Researcher: The target is large ribosomal subunit protein uL18.

Target sequence: MKIASRKSRRNLRHKRVRKQVNGSSSRPRLSVFKSSRHIYAQIIDDDNMTTLVSASSLTPKVKEMLAEDSSGKIGIANAVGKHLGELALAKGVKEVSFDRGGYTFHGRVKSLAEGAREAGLVF

Starting minibinder sequence: SEEDVRDMEEVIRQNAERRGRDKFLVIYFPVEDPEDIRRLRRVERELRRRGYKVRVLFPGDEQ

Predicted structure:
């Protein structure tokens, strides 16, 4: 007798329907938001709609990094990306999907991505 | 600070509107002050009432 039960119904373990840029538990989404004052980044598990790690220009550790040698918004964004990557790796997250959130991949957004890659994230 | 919270409120609104009602928006902010959290959750509720799929998360929400 063959076992067709593996093809179990359903499923939907990934109940993500209609997604544009998708993260999953195995390859979460690195999402970026920015304003005139700050830049925010987070790594999101879209399957569970939860944030695994986050960092921003408000994060105390990032401010500490900047007090020593960074200047300008580009340097701030790089520090945010680097710190985010360090937090992600500490939680076992290495591969991510980069979601620039409708922003142009340039300036602060690009610098953040470079910092995250310097820390060891793959995307 | 008050300026930081206003900044966060604006980020939520702008990104929800930019993404539209068919896309999920999940944003985490490192905010612990209960009054600031209430302000940001009010923005979340207003946008959800308007049909946006928004979830705002804070440190106490890690599960």
């Amino acid at each position: 007798m063959k076992i067709a039960s593996r093809k179990s119904r359903r499923n939907l373990r990934h109940k993500r329907v209609r997604k544009q840029v998708n993260g999953s538990s195995s390859r979460p989404r690195l999402s970026v938001f920015k304003s005139s004052r700050h830049i925010y980044a987070q790594i999101i598990d879209d399957d569970n709609m939860t944030t695994l790690v986050s960092a921003s220009s408000l994060t105390p550790k990032v401010k500490e990094m900047l007090a020593e040698d960074s200047s300008g918004k580009i340097g701030i964004a790089n520090a945010v990306g680097k710190h985010l990557g360090e937090l992600a790796l500490a939680k076992g997250v290495k591969e991510v999907s980069f979601d620039r959130g409708g922003y142009t991949f340039h300036g602060r957004v690009k610098s953040l991505a470079e910092g995250a890659r310097e820390a060891g994230l793959v995307f | 600070s008050e300026e930081d919270v206003r900044d966060m409120e604006e980020v939520i609104r702008q990104n929800a509107e930019r993404r539209g009602r068919d896309k999920f928006l999940v944003i985490y902010f490192p905010v612990e002050d209960p009054e600031d959290i209430r302000r940001l959750r009010r923005v979340e509720r207003e946008l959800r009432r308007r049909g946006y799929k928004v979830r705002v998360l804070f440190p106490g929400d890690e599960q």

Modeller: All structures and effects on binding here are computed, reflecting how a prediction rates the interface rather than any measurement.

Researcher: The first swap is Phe24Lys, in a binder loop where the phenylalanine rests against target Met49. What happens?

Modeller: Predicted affinity increases, making this the best design so far. Lys24 forms a backbone hydrogen bond with target Gln20 and a salt bridge with target Asp46, while binder Met8 gains contact with target Tyr40. A positive side chain probably suits this spot because it can pair with the nearby carboxylate.

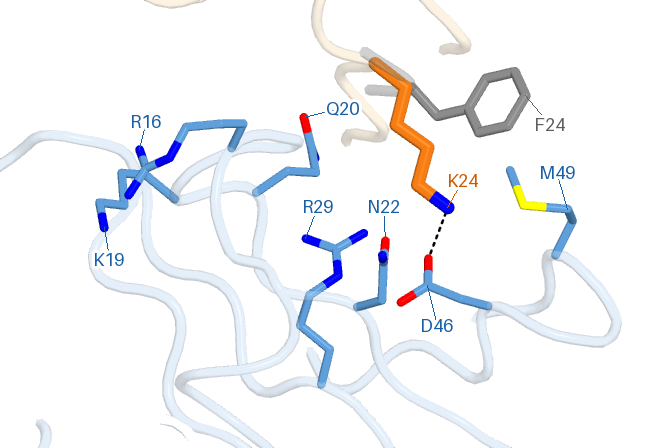
Phe24Lys near target Gln20, Asp46 and Met49, with the old side chain gray, the new one orange and target residues blue. Dashes in these pictures mark polar contacts in a single prediction; the text counts only contacts that most of the models share.

Researcher: With Lys24 kept, what about Val11Glu? The valine, in the binder's first helix, sits against target Phe33.

Modeller: The swap is computed to be strongly unfavorable and is dropped. No reliable bound arrangement emerges, plausibly because a carboxylate pressed against an aromatic ring gives up water without gaining a partner.

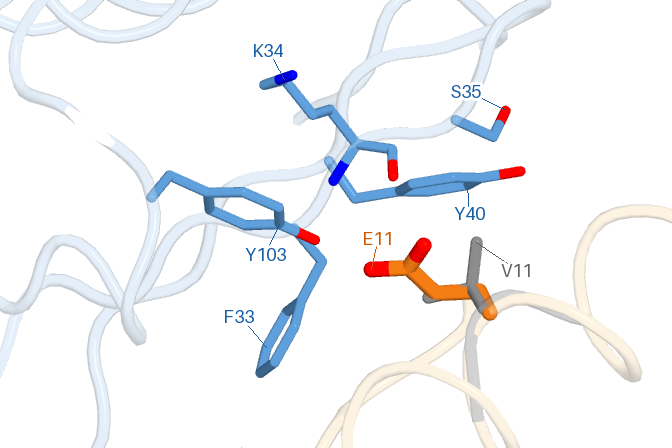
Val11Glu laid onto the earlier design's pose, near target Phe33, Ser35 and Tyr40.

Researcher: In the same helix, Asp4 hydrogen-bonds to target His38 and touches target Leu58. How does Asp4Trp fare?

Modeller: Predicted affinity decreases sharply, so Asp4 stays. The binder cannot be placed with confidence, which leaves the cause uncertain. The bulky indole may fit poorly where a small hydrogen-bond acceptor sits comfortably.

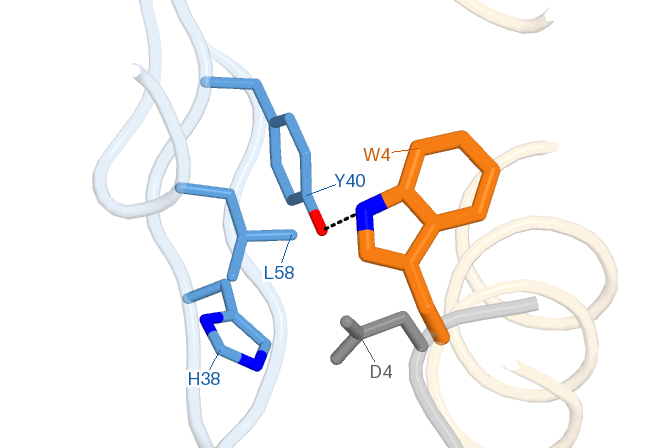
Asp4Trp beside target His38, Tyr40 and Leu58.

Researcher: Ile27, on the binder's first strand, also lies against target Phe33. What does Ile27Phe do?

Modeller: It is computed to be unfavorable and is not kept. The new ring still meets Phe33, but binder Met8 loses its contact with target Tyr40. The larger side chain may disturb the packing around it.

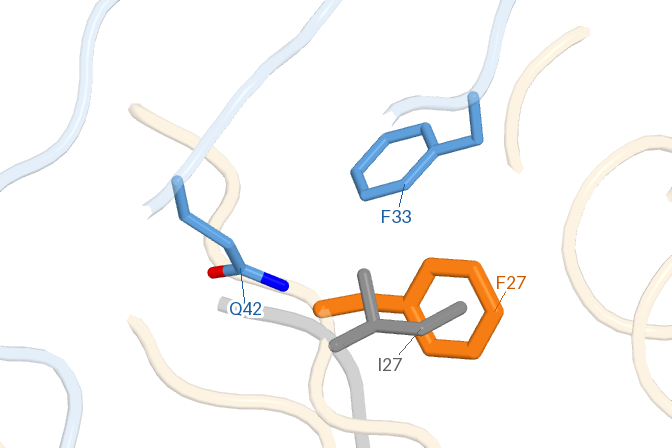
Ile27Phe with target Phe33 and Gln42.

Researcher: And Asn15Glu/Ile27Glu? Both original residues touch target Phe33, and Asn15, in the first helix, also hydrogen-bonds to target Tyr103.

Modeller: There is a large decrease in predicted affinity, and both swaps are discarded. No dependable pose is found. Neither swap can be blamed alone, but the result echoes Val11Glu and suggests that the surface around Phe33 tolerates acids poorly.

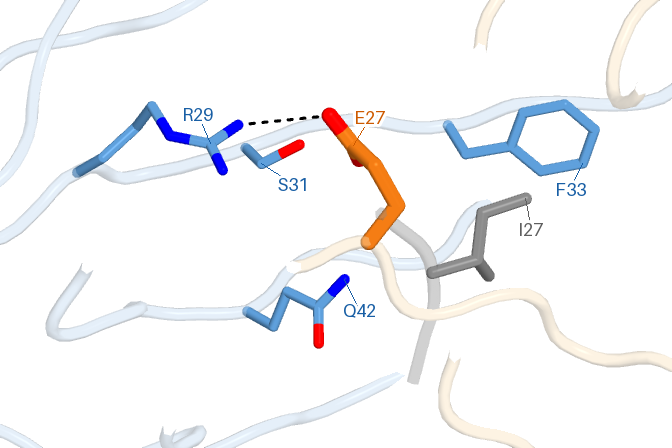
Ile27Glu near target Arg29, Ser31, Phe33 and Gln42.

Researcher: Lys24Ser/Ile27Leu changes the loop lysine that bonds to target Gln20 and Asp46, plus the isoleucine on target Phe33. What is the result?

Modeller: The pair is computed to be highly unfavorable, so Phe24Lys alone remains the best design so far. Ser24 touches target Met49 but makes neither of the lysine's bonds. Leu27 still reaches Phe33, whereas binder Asn15 and Leu25 no longer do. Both the missing salt bridge and the looser packing could contribute.

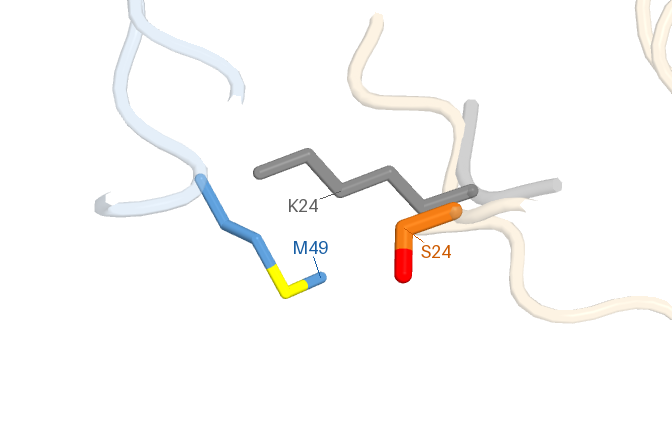
Lys24Ser beside target Met49, with the old binder laid onto the new pose.

Researcher: Tyr28, on the first strand, has a backbone hydrogen bond to target Gln42 and lies against target Thr51 and Ser54. What about Tyr28Phe?

Modeller: Predicted affinity decreases, and the design is set aside. The binder shifts, leaving Phe28 against Gln42 without the hydrogen bond or the other two contacts. Binder Glu3 also stops packing against target Arg37. The contacts do not explain why removing a hydroxyl moves the binder.

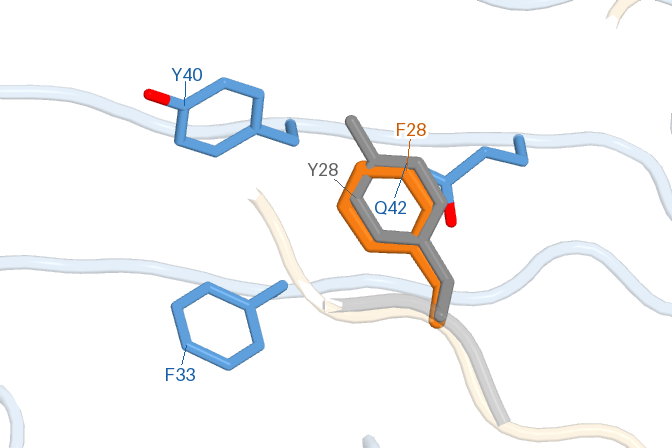
Tyr28Phe near target Phe33, Tyr40 and Gln42, with the old binder laid onto the new pose.

Researcher: Next is Arg18Gln/Glu35Ala. Arg18, in the first helix, leans on target Tyr103, while Glu35, in the second, has no consistent target contact.

Modeller: Together they are computed to be favorable, and both join Lys24 in the best design so far. Gln18 makes a backbone-to-backbone hydrogen bond with target Val17, and Ala35 remains without a partner. Binder Arg19 loses a salt bridge to target Asp99 but escapes the like charge of target Arg29, and binder Glu3 loses its packing against target Arg37. The helix end may settle better on the target, though neither swap is tested alone.

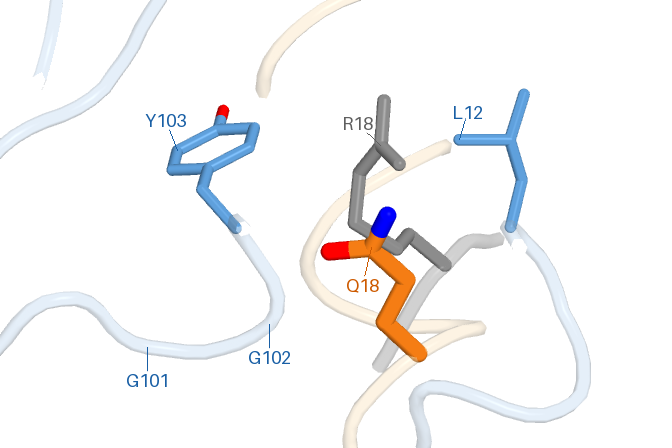
Arg18Gln near target Leu12, Gly101, Gly102 and Tyr103.

Researcher: At that helix end, Arg19 now rests on target Val17. How does Arg19Met compare?

Modeller: It decreases predicted affinity, so the arginine stays. Met19 only grazes target Gln20, and binder Lys23 also loses Val17. Arginine seems to help seat the helix end and adjoining loop in a way that a nonpolar chain does not.

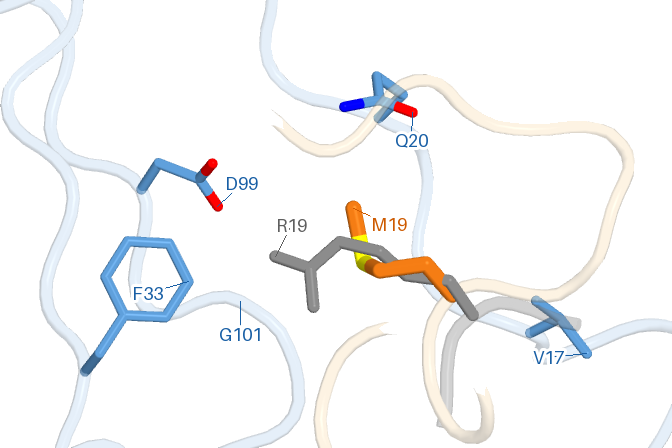
Arg19Met among target Val17, Gln20, Phe33 and Asp99.

Researcher: What of Gln18Arg/Lys24Pro? The current residues make backbone hydrogen bonds to target Val17 and Gln20, respectively.

Modeller: That design is computed to be unfavorable and is dropped. Both bonds disappear. Arg18 returns to target Tyr103 and hydrogen-bonds to the backbone of target Gly101, Pro24 meets target Met49, and binder Glu3 regains packing against target Arg37. Binder Lys23 loses Val17. Proline is rigid and lacks a backbone NH, which may ill suit this loop, but its effect is not isolated.

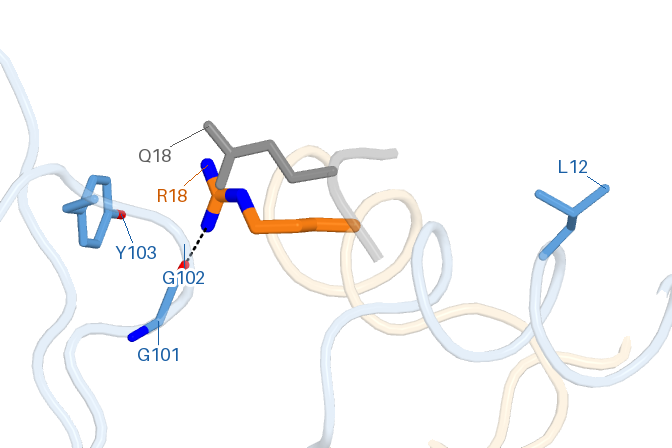
Gln18Arg near target Gly101, Gly102 and Tyr103.

Researcher: Gln14Glu/Tyr28Phe pairs a first-helix position lacking steady target contact with the tyrosine on target Gln42, Thr51 and Ser54. What follows?

Modeller: Predicted affinity increases, and both swaps are carried forward. This time Phe28 keeps all the tyrosine's contacts, so they do not require the hydroxyl. Glu14 finds no steady partner, binder Gln18 gains contact with target Lys15, and binder Lys24 comes near the like-charged target Arg29. Since Tyr28Phe alone lowers predicted affinity in an earlier background, context matters. Glu14 might help through long-range attraction to this basic surface.

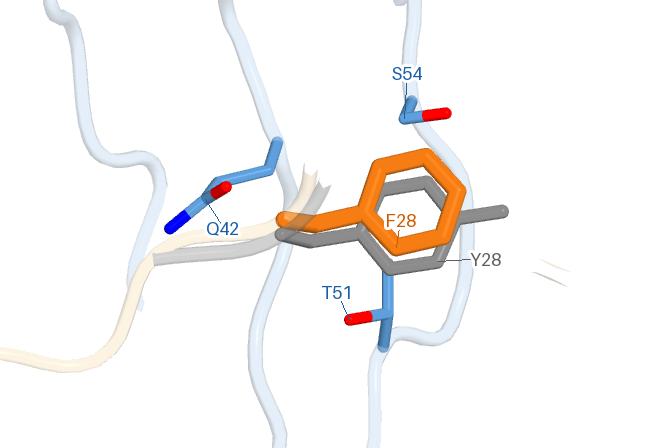
Tyr28Phe with target Gln42, Thr51 and Ser54.

Researcher: Now Lys23Arg/Lys24Asp, in the loop. Lys23 lies against target Val17, Arg18 and Gln20, and Lys24 bonds to target Gln20 and Asp46 close to target Arg29.

Modeller: Predicted affinity decreases steeply, and both lysines stay. Arg23 hydrogen-bonds to target Asn22 and pairs with target Asp99, but sits near Arg29. Asp24 merely brushes target Met49. Binder Gln18 and Arg19 lose Val17, and Gln18 also loses target Lys15. Reversing the charge beside Asp46 may help unseat this whole segment.

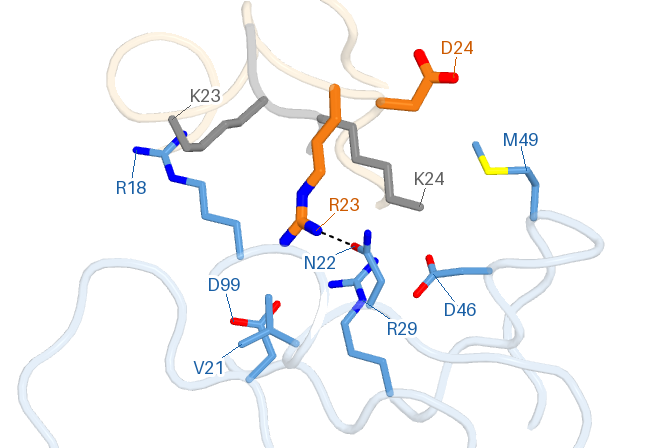
Lys23Arg/Lys24Asp near target Asn22, Arg29, Asp46, Met49 and Asp99.

Researcher: How about Glu3Asp/Arg6Glu/Glu46His? In the first helix, Glu3 forms a salt bridge with target Arg37. Neither nearby Arg6 nor Glu46, in the second helix, has a lasting target contact.

Modeller: The trio is computed to be favorable and becomes the best design so far. Asp3 only just reaches Arg37, and Glu6 and His46 have no steady partners, so direct contacts do not explain the gain. A more negative helix tip could complement Arg37, but no single swap earns the credit.

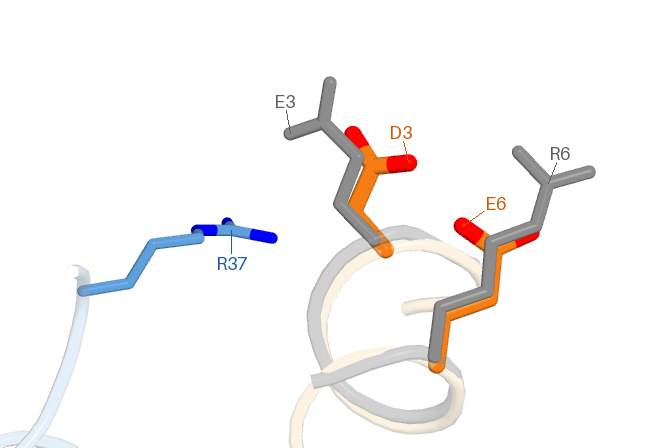
Glu3Asp/Arg6Glu beside target Arg37.

Researcher: Consider Gln18Arg/Lys24Pro/Phe28Tyr. Gln18 bonds to target Val17, Lys24 to target Gln20 and Asp46, and Phe28 engages target Gln42, Thr51 and Ser54.

Modeller: This combination is computed to be very unfavorable and is discarded. Tyr28 preserves the strand contacts, but Arg18 moves to target Tyr103 and Pro24 scarcely meets Gln20. Binder Arg19 and Lys23 lose Val17, and binder Asp7 loses target Arg37, although binder Asp4 gains target Leu58. As with Gln18Arg/Lys24Pro, the likely trouble lies at the helix end and loop.

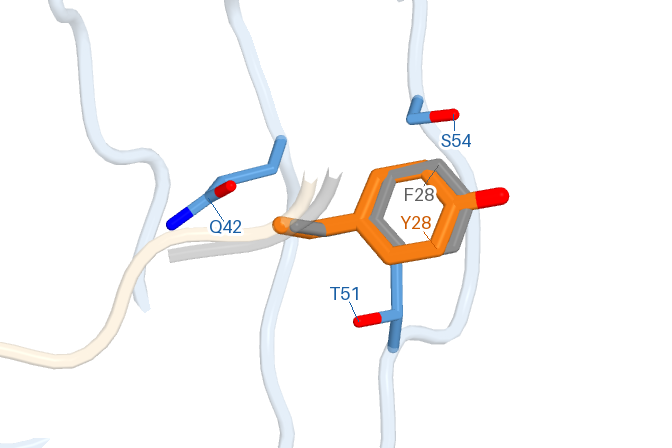
Phe28Tyr with target Gln42, Thr51 and Ser54.

Researcher: What does Asp3Trp/Asp4Trp/Gln63Trp do? Asp3 grazes target Arg37, Asp4 bonds to target Arg37 and His38, and Gln63, at the binder's tail, brushes target Thr50.

Modeller: It greatly decreases predicted affinity, and nothing is kept. In a shifted pose, Trp3 lies against target His38, Tyr40, Ser56 and Leu58, hydrogen-bonding to the serine. Trp63 meets target Ile44 and Met49, while Trp4 has no steady partner. Binder Asp7 trades Arg37 for His38 and Leu58, and binder Met8 and Val11 lose target Tyr40 and Phe33, respectively. The new packing apparently cannot make up for displacing the helix.

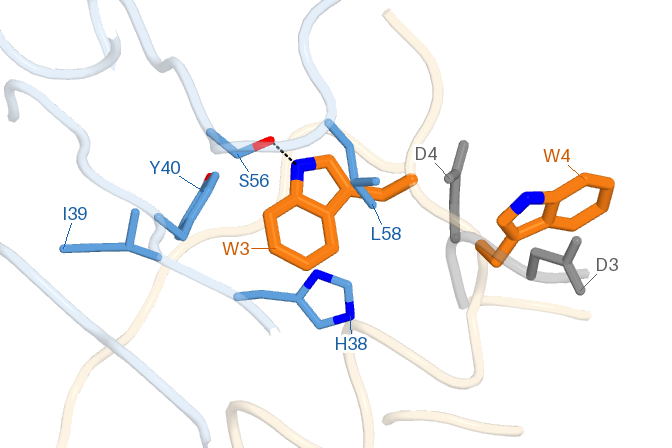
Asp3Trp/Asp4Trp near target His38, Tyr40, Ser56 and Leu58, with the old binder laid onto the new pose.

Researcher: And Asp4Val/Arg19Ala/Val26Phe? Asp4 bonds to target Arg37 and His38, and Arg19 touches target Val17. Val26, on the first strand, has a backbone hydrogen bond to target Gln42 and nestles against target Ile44 and Met49.

Modeller: These swaps are computed to be strongly unfavorable, leaving the best design so far unchanged. Phe26 retains the valine's contacts, but Val4 touches only target Leu58 and Ala19 has no steady contact. Binder Gln18 and Lys23 lose Val17, and binder Lys24 loses its bond to target Gln20. Weaker anchoring at both ends of the helix is a plausible cause, though Phe26 may contribute.

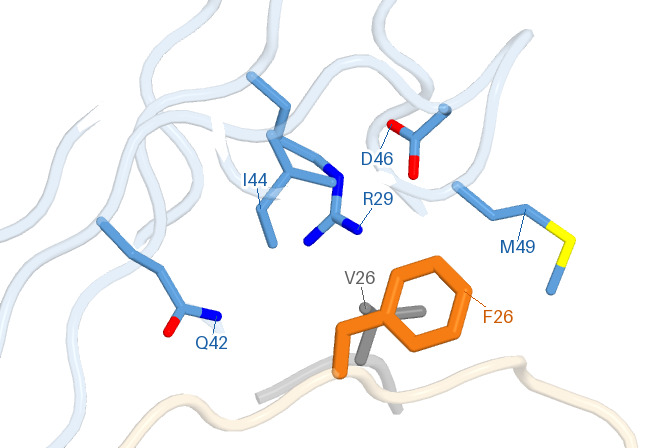
Val26Phe near target Gln42, Ile44 and Met49.

Researcher: Lys23Gly/Ile27Phe replaces the loop lysine resting on target Val17 and Gln20, and the strand isoleucine on target Phe33. How does it fare?

Modeller: Predicted affinity decreases by a wide margin, and neither swap is retained. Phe27 still meets Phe33, but Gly23 hardly reaches Gln20. Binder Arg19 leaves Val17 for a salt bridge with target Asp99, near the like-charged target Arg29, and binder Arg55 gains a hydrogen bond to the backbone of target Met49. Ile27Phe alone is computed to be unfavorable in an earlier background, and glycine probably adds to the cost by loosening the loop.

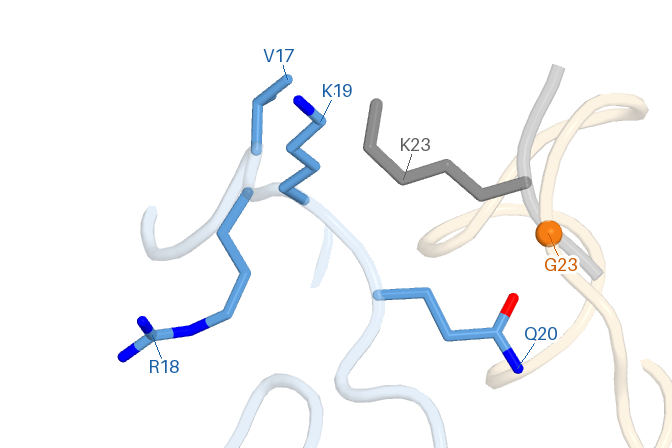
Lys23Gly beside target Val17, Arg18, Lys19 and Gln20.

Researcher: Which design is best overall?

Modeller: The one carrying Glu3Asp/Arg6Glu/Gln14Glu/Arg18Gln/Phe24Lys/Tyr28Phe/Glu35Ala/Glu46His. Its predicted affinity is far higher than the starting design's, and its interface is modelled with confidence.

Final sequence: SEDDVEDMEEVIRENAEQRGRDKKLVIFFPVEDPADIRRLRRVERHLRRRGYKVRVLFPGDEQ

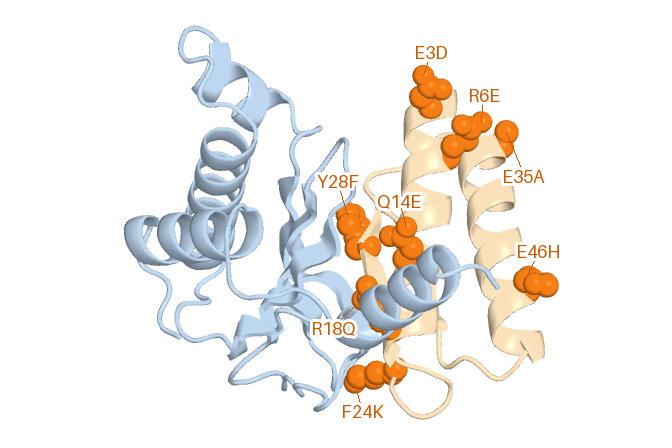
The whole final complex, with the target pale blue, the binder pale orange and side chains that differ from the start as orange spheres.

Researcher: What does this target want from a binder?

Modeller: The predictions favor an uncharged cluster around target Phe33, made of binder Val11, Leu25 and Ile27, with Asn15 also hydrogen-bonding to target Tyr103. On the binder's strand, positions 26 and 28 make backbone hydrogen bonds to target Gln42. Valine at 26 covers target Ile44 and Met49, and an aromatic ring at 28 covers target Thr51 and Ser54. Nonpolar binder Met8 and Phe29 meet target Tyr40.

They also favor an acidic start to the first helix, with Asp4 and Asp7 engaging target Ser35, Arg37, His38 and Tyr40. At the other end, binder Gln18 bonds through its backbone to target Val17, the long side chains of binder Arg19 and Lys23 rest on that valine, and binder Lys24 pairs with target Asp46.

The predictions disfavor acids facing Phe33, phenylalanine at binder position 27, tryptophan at 4 and methionine at 19. Designs that give up Lys23 or Lys24 also lose predicted affinity, although that evidence comes from combined swaps. Added bulk is best avoided wherever it buys new contacts by moving the helix or loop off their existing ones.